A tyrosine on a helix of ribosome-binding factor A, from Planctomycetota, marked one end of the site. From there the surface ran over aliphatic and polar helical side chains to a strand bearing threonines and a loop lysine. A 68-residue minibinder met it with its first and third helices. All structures and binding outcomes here were computed, and none was measured.

Target: MTRRLEKVKGLIEQEISKVILYKLQDPRINLAATLTRVEPSPDLRMAKVFVSIKGDESTQKDILYALRHAKGYIQSEIASHLQLKNTPSLTFYLDEGKRKVGMSWN

Starting binder: QLSKESGIRYFIKFNRMINSGASASSLLALIRSLANGEEVEDDEDFEEGELSDEEELELKKAFFKALQ

The predicted pose of the binder on its target:
């Protein structure tokens, strides 16, 4: 569709991965959370972030809370790299995971 | 010792492979490449296979150990 949309998607993935790997410094997040996809809106004002989290409901809620708490930091880092007037607003969703052996989807 | 940027690219590819149903052997190959300090390849070819939650956890542990 547009090169700018793909570039912003990639930068969002990169910054979230950096936060998960290096900023939060929480082994529960590093081992339990898998970033499954990022869906920026076409106008780049919003982005949906989907995360699969291994563990029980309490663990999932704790990790989602930590990611949401880091939202401002993540958005600030993205704004710094892109030098945009408007930083995409991130919304974090729990992804139930779609990894299954033998399923062919096109 | 890998740069943080290279480690981030490996992490992104590792996650994409898990989400796409990659086999444990394919994920191990990626981890081995990471441990050897090789550049991450942007190919999409990997073997599909069954991956239990226990295998996935052990592979994640190995990945993070190699990242350090």
């Amino acid at each position: 569709m547009t090169r700018r949309l793909e570039k912003v998607k990639g930068l969002i993935e990169q910054e979230i991965s950096k936060v998960i790997l290096y900023k939060l410094q929480d082994p529960r997040i590093n081992l339990a959370a898998t970033l499954t996809r990022v869906e920026p809106s076409p106008d780049l004002r919003m982005a949906k972030v989907f995360v699969s989290i291994k563990g029980d409901e309490s663990t999932q809620k704790d990790i989602l809370y930590a990611l949401r708490h880091a939202k401002g930091y993540i958005q600030s880092e993205i704004a710094s790299h892109l030098q945009l007037k408007n930083t995409p607003s991130l919304t974090f969703y729990l992804d139930e995971g779609k990894r299954k052996v033998g399923m062919s989807w096109n | 010792q890998l740069s943080k940027e290279s480690g981030i690219r490996y992490f992104i590819k590792f996650n994409r492979m898990i989400n796409s149903g990659a086999s444990a052997s394919s994920l191990l190959a990626l981890i081995r490449s990471l441990a050897n300090g090789e550049e991450v390849e942007d190919d999409e070819d990997f073997e599909e296979g069954e991956l239990s939650d226990e295998e996935e956890l052990e592979l994640k542990k190995a990945f993070f150990k190699a990242l350090q």

Each round made substitutions in the reference, the best binder up to that point, which at first was the starting design.

The first round put tyrosine in place of the binder's Glu50, a loop residue with no lasting target contact. The predicted interaction was essentially unaffected. The tyrosine found no partner either, presumably lying too far from the interface to matter.

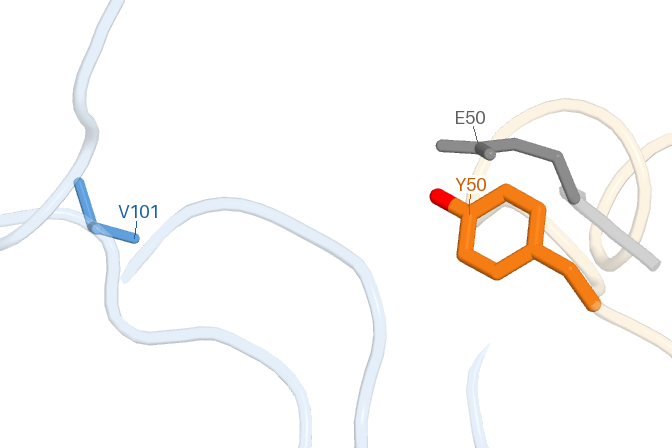
Tyrosine in place of Glu50 near target Val101, with the old side chain gray, the new one orange and the target's residues blue. These views use one predicted model apiece and draw its polar contacts as dashes; a bond that most other predictions lack is treated as absent in the text.

Next came glutamate in place of Lys4, serine in place of Asn19 and arginine in place of Ser20, all in the first helix. Lys4 had rested on target Tyr22, Asn19 had touched target Thr36 and hydrogen-bonded to the Leu35 backbone, and Ser20 had no steady partner. The binder showed a large gain in predicted affinity and became the reference. Glu4 stayed on Tyr22, Ser19 kept only Thr36, Arg20 remained free, and binder Ile18 now packed on target Thr34. An acid may suit the neighbourhood of target Lys18, but no substitution could be credited alone.

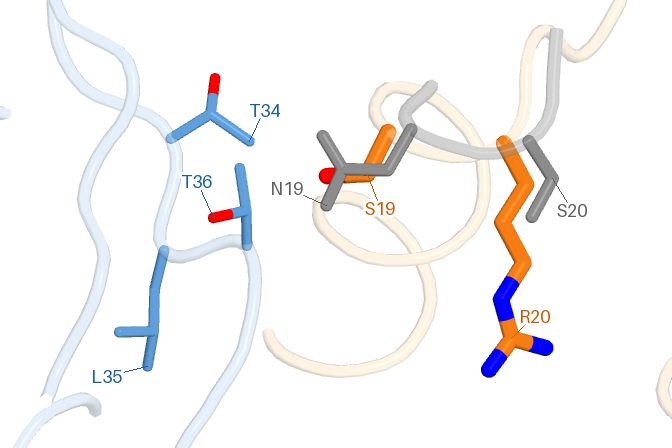
Serine in place of Asn19 and arginine in place of Ser20, with target Thr34, Leu35 and Thr36.

Aspartate in place of Arg16 and tyrosine in place of Asp53 altered residues salt-bridged to target Glu13 and Lys54, respectively. Modelled binding was much weaker. Asp16 had no partner, Tyr53 merely lay against Lys54, and binder Ile12 left Glu13. Losing both charge pairs, and bringing an acid near Glu13, was the likely cost.

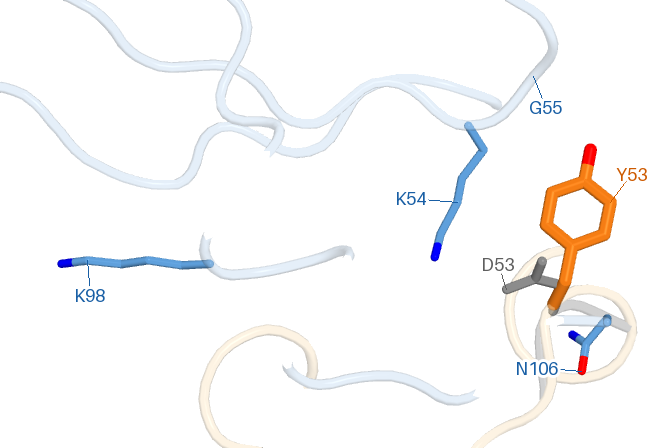
Tyrosine in place of Asp53, with target Lys54, Gly55, Lys98 and Asn106.

Methionine then went in place of both Glu4, on target Tyr22, and third-helix Phe64, on target Leu21 and Asn30. Predicted binding deteriorated sharply. Both methionines kept those partners, but binder Ile18, Leu57 and Lys60 lost contacts with target Thr34, Leu31 and the Ala33 backbone. Flexible chains may have seated the helices less well than the acid and the ring.

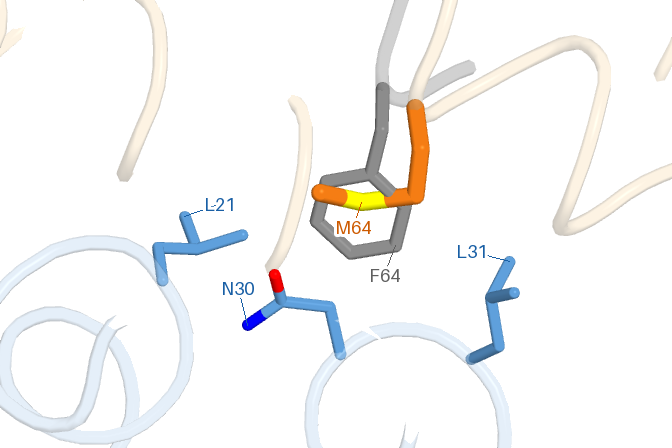
Methionine in place of Phe64, with target Leu21, Asn30 and Leu31.

The following round put leucine in place of Glu4, again at Tyr22, and alanine in place of Ile8 and Ile12. Ile8 had covered target Gln14, Lys18 and Tyr22, and Ile12 had covered Glu13 and Gln14. This binder was predicted to grip far worse. Its pose shifted: Leu4 still met Tyr22, but Ala8 held only Lys18, and Ala12 grazed Glu13 and Ser17. Methyl groups probably could not fill the space between the helices.

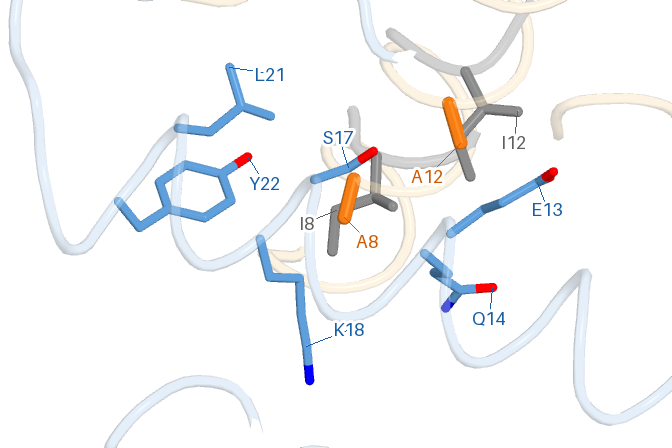
Alanine in place of Ile8 and Ile12, with target Glu13, Gln14, Ser17, Lys18, Leu21 and Tyr22.

Lysine went in place of Gly7, which had just brushed target Leu21 and Tyr22. The computed outcome was an improvement, and this became the reference. Lys7 touched them just as lightly, while binder Ile12 gained target Ser17 and Ile8 let go of Gln14. Since glycine favors helices poorly, the benefit may have come from a steadier first helix.

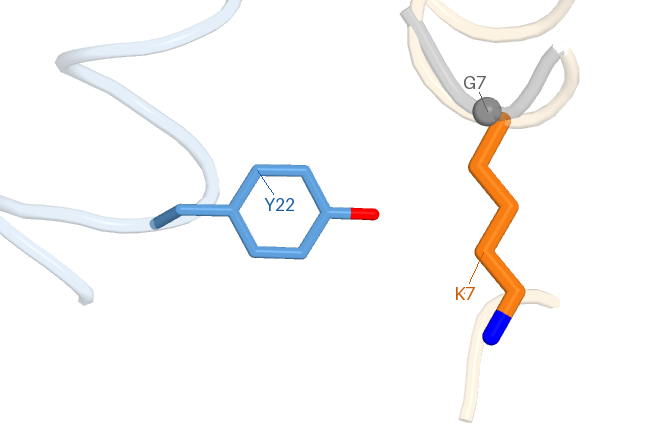
Lysine in place of Gly7, beside target Tyr22.

Histidine in place of Glu5, which had no steady partner, came with methionine in place of Leu57, which lay on target Leu31. The predicted interaction suffered. His5 skimmed target Gln14 and Met57 stayed on Leu31, so the contacts offered little explanation, though branched leucine may have fitted better.

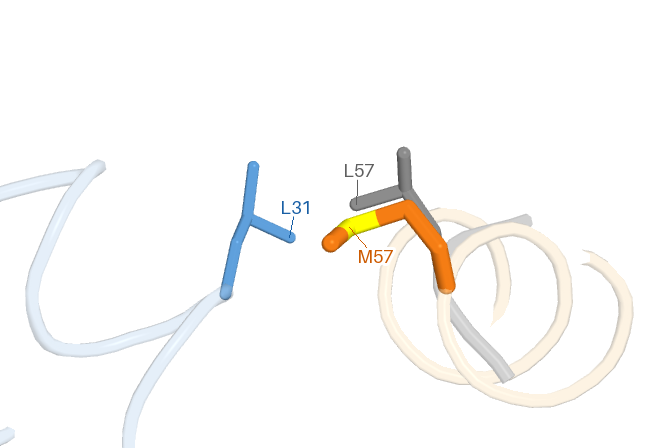
Methionine in place of Leu57, with target Leu31.

The next variant had tyrosine in place of Lys7, leucine in place of Ile18 and alanine in place of Lys61. In this reference the old residues only grazed the target, at Leu21 and Tyr22, at Thr34, and at Leu31, respectively. Predicted affinity fell steeply. Leu18 packed on Thr34 and the other two stayed marginal, but binder Ile12, Asp53 and Leu57 lost their packing on target Ser17, Lys54 and Leu31. Both helices seemed to loosen, with no single cause evident.

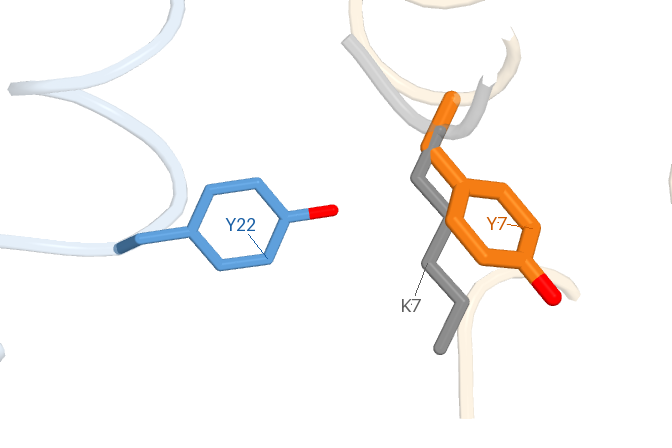
Tyrosine in place of Lys7, beside target Tyr22.

Then came tyrosine in place of Phe11, valine in place of Ile18 and phenylalanine in place of Glu56. Phe11 had sat against target Ser17, Ile20 and Leu21, Ile18 had brushed Thr34, and Glu56 had formed a salt bridge with Lys54. Computed binding was far weaker. Tyr11 lost Ile20, Val18 barely reached target Thr34 and Val101, Phe56 lay on Lys54, and binder Leu57 left Leu31. A hydroxyl may have been unwelcome in the largely nonpolar patch around position 11.

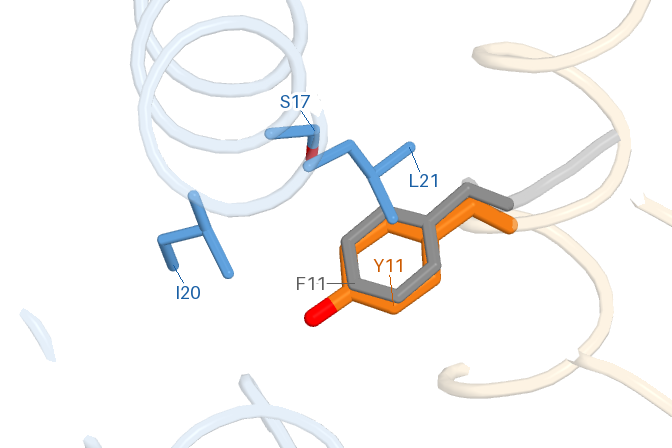
Tyrosine in place of Phe11, with target Ser17, Ile20 and Leu21.

Lysine in place of Glu5 and glutamate in place of second-helix Ser25 changed two residues without steady target contacts. Predicted binding persisted about unchanged. Neither newcomer engaged the target, which probably explained the tolerance for altered charge.

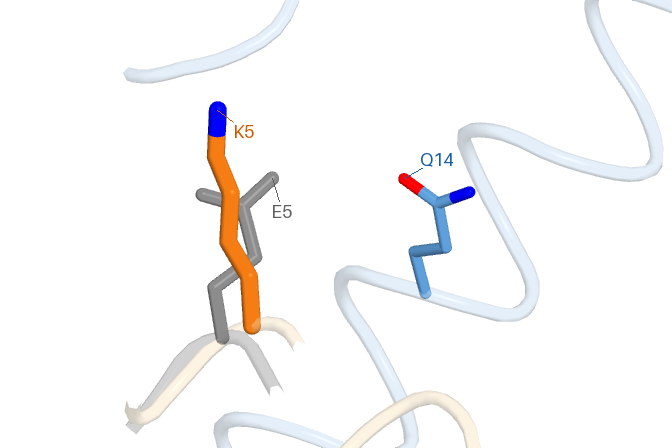
Lysine in place of Glu5, near target Gln14.

Aspartate went in place of Glu4, on target Tyr22, and leucine in place of Glu56, the partner of target Lys54. This binder was predicted to grip better, and it became the reference. Asp4 both packed on Tyr22 and hydrogen-bonded to it, Leu56 hardly touched Lys54, and binder Lys60 moved a backbone hydrogen bond from target Leu31 to Asn30. The shorter acid may have placed its carboxylate better, though it was not tested alone. The salt bridge from position 56 appeared dispensable while Asp53 kept its own.

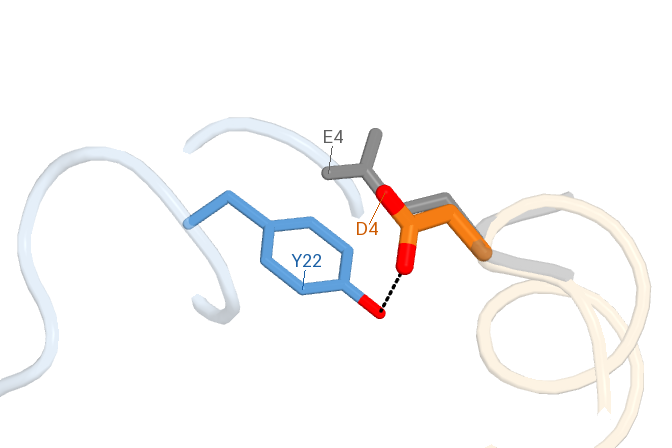
Aspartate in place of Glu4, with target Tyr22.

Tyrosine in place of Ile8 came with histidine in place of Phe11. Ile8 had lain on target Lys18 and Tyr22, and Phe11 on Ser17, Ile20 and Leu21. The computed outcome was a severe decline. No reliable pose emerged, so new contacts could not be read. Crowding at position 8 and a polar ring at 11 were both plausible causes.

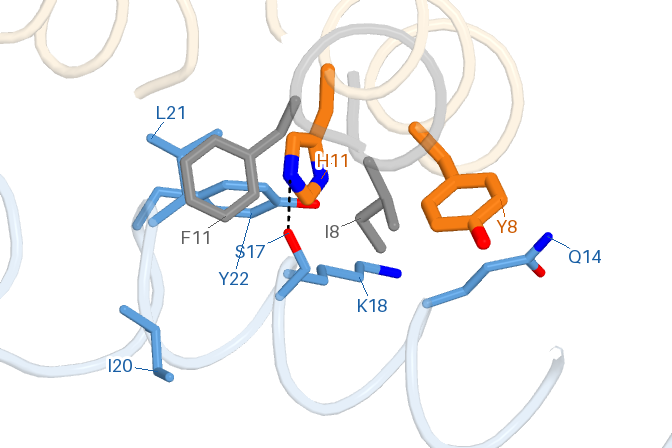
Tyrosine in place of Ile8 and histidine in place of Phe11, with target Gln14, Ser17, Lys18, Ile20, Leu21 and Tyr22.

Methionine then went in place of Lys61, which by now rested on target Leu31. The modelled interaction was largely unaffected. Met61 rested there too, suggesting that the contact used the chain's length and did not need its charge.

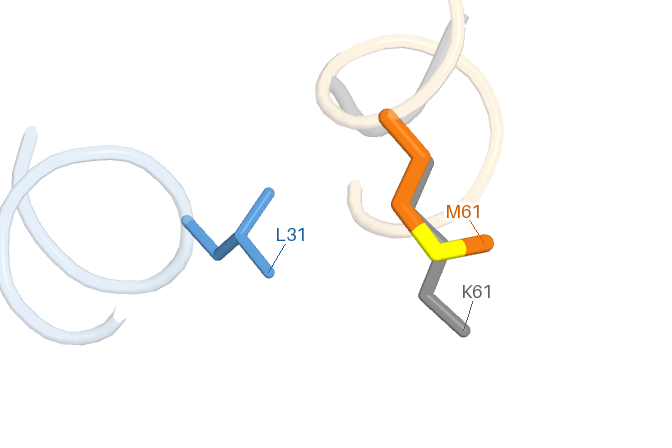
Methionine in place of Lys61, with target Leu31.

Tryptophan in place of Asp4 and glutamine in place of Phe11 altered the hydrogen-bond partner of target Tyr22 and the ring on Ser17, Ile20 and Leu21. The binder showed a heavy loss in predicted affinity. Its placement was too uncertain to assign contacts. An indole has no carboxylate to offer Tyr22, and glutamine would cover aliphatic side chains poorly, so either could have been responsible.

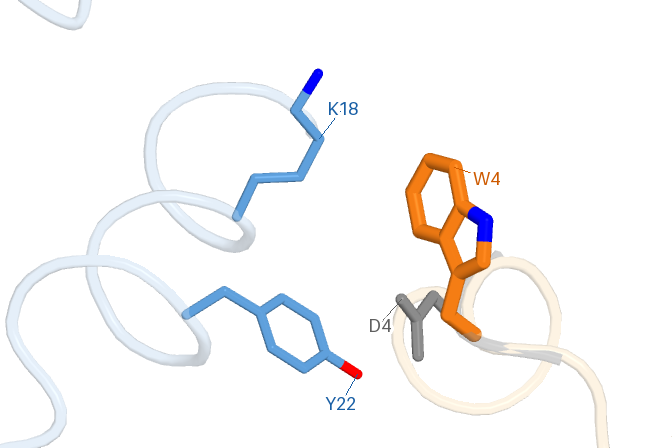
Tryptophan in place of Asp4, laid onto the earlier design's pose, with target Lys18 and Tyr22.

Another round put tyrosine in place of both Phe11 and Phe64, and valine in place of Ile18. Phe11 had occupied its usual patch, Phe64 had lain on target Asn30, and Ile18 on Thr34. Predicted binding was weaker. Tyr64 added a hydrogen bond to the Asn30 backbone and Val18 kept Thr34, but Tyr11 again missed Ile20, and binder Asp4 lost its hydrogen bond to Tyr22. Suspicion fell on Tyr11, although it never appeared without Val18.

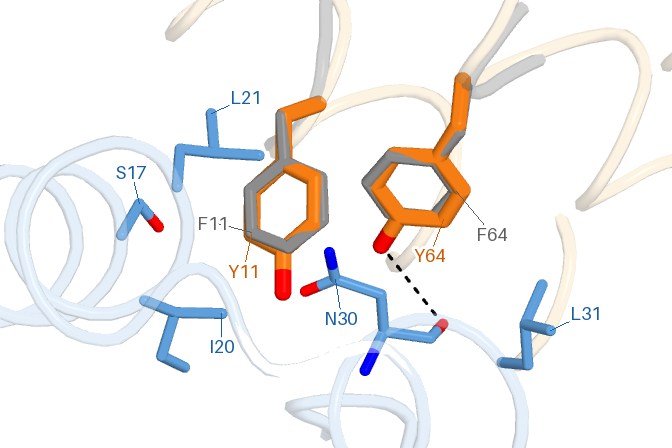
Tyrosine in place of Phe11 and Phe64, with target Ser17, Ile20, Leu21, Asn30 and Leu31.

Arginine went in place of Ile18, which had packed on target Thr34. Modelled binding deteriorated greatly. Arg18 found no stable partner, the bond between binder Asp4 and target Tyr22 disappeared, and binder Lys61 left Leu31. A long, charged chain probably could not replace compact packing against the threonine.

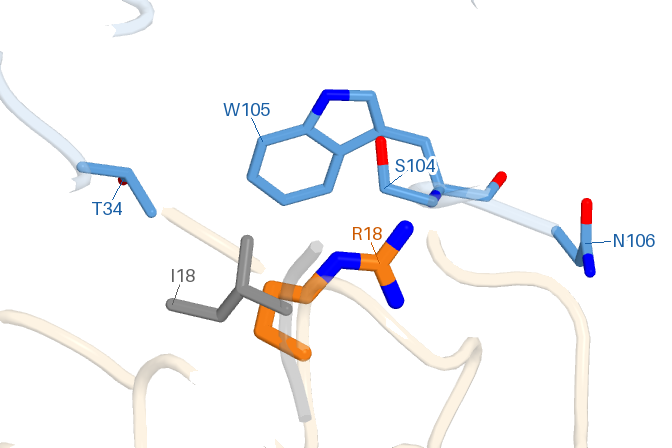
Arginine in place of Ile18, with target Thr34, Ser104, Trp105 and Asn106.

The best design was therefore the reference from round eleven, carrying Asp4, Lys7, Ser19, Arg20 and Leu56. It was predicted to bind far better than the start, with a confidently modelled interface.

Final binder: QLSDESKIRYFIKFNRMISRGASASSLLALIRSLANGEEVEDDEDFEEGELSDEELLELKKAFFKALQ

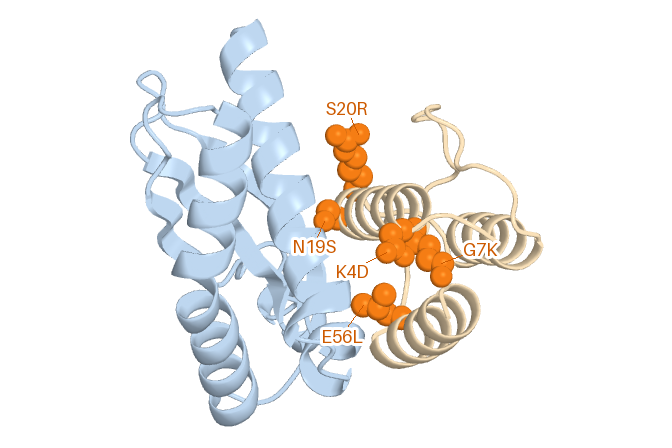
The whole final complex, with the target pale blue, the binder pale orange and side chains that differ from the start as orange spheres.

For this target, the predictions favored a first helix with nonpolar side chains at its centre: phenylalanine at 11 against target Ser17, Ile20 and Leu21, isoleucines at 8 and 12 along the target helix, and isoleucine at 18 on Thr34. They favored an acid at 4, with aspartate hydrogen-bonding to target Tyr22, and lysine over glycine at 7. In the third helix, the best design kept Leu57 on target Leu31, Phe64 on Asn30 and Asp53 paired with Lys54. Binder Asn15 on the target strand, Leu67 on Leu21, and Lys60, hydrogen-bonded to Thr34 and nearby backbone, also carried contacts but were never varied.

Binder positions 5, 25, 50 and 61 tolerated the changes to lysine, glutamate, tyrosine and methionine, respectively. The clearest thing to avoid was arginine at 18. On the weaker evidence of combined substitutions, the predictions also disfavored more polar residues at 11, alanines at 8 and 12, hydrophobic residues at 4, and giving up the salt bridges from 16 and 53 together.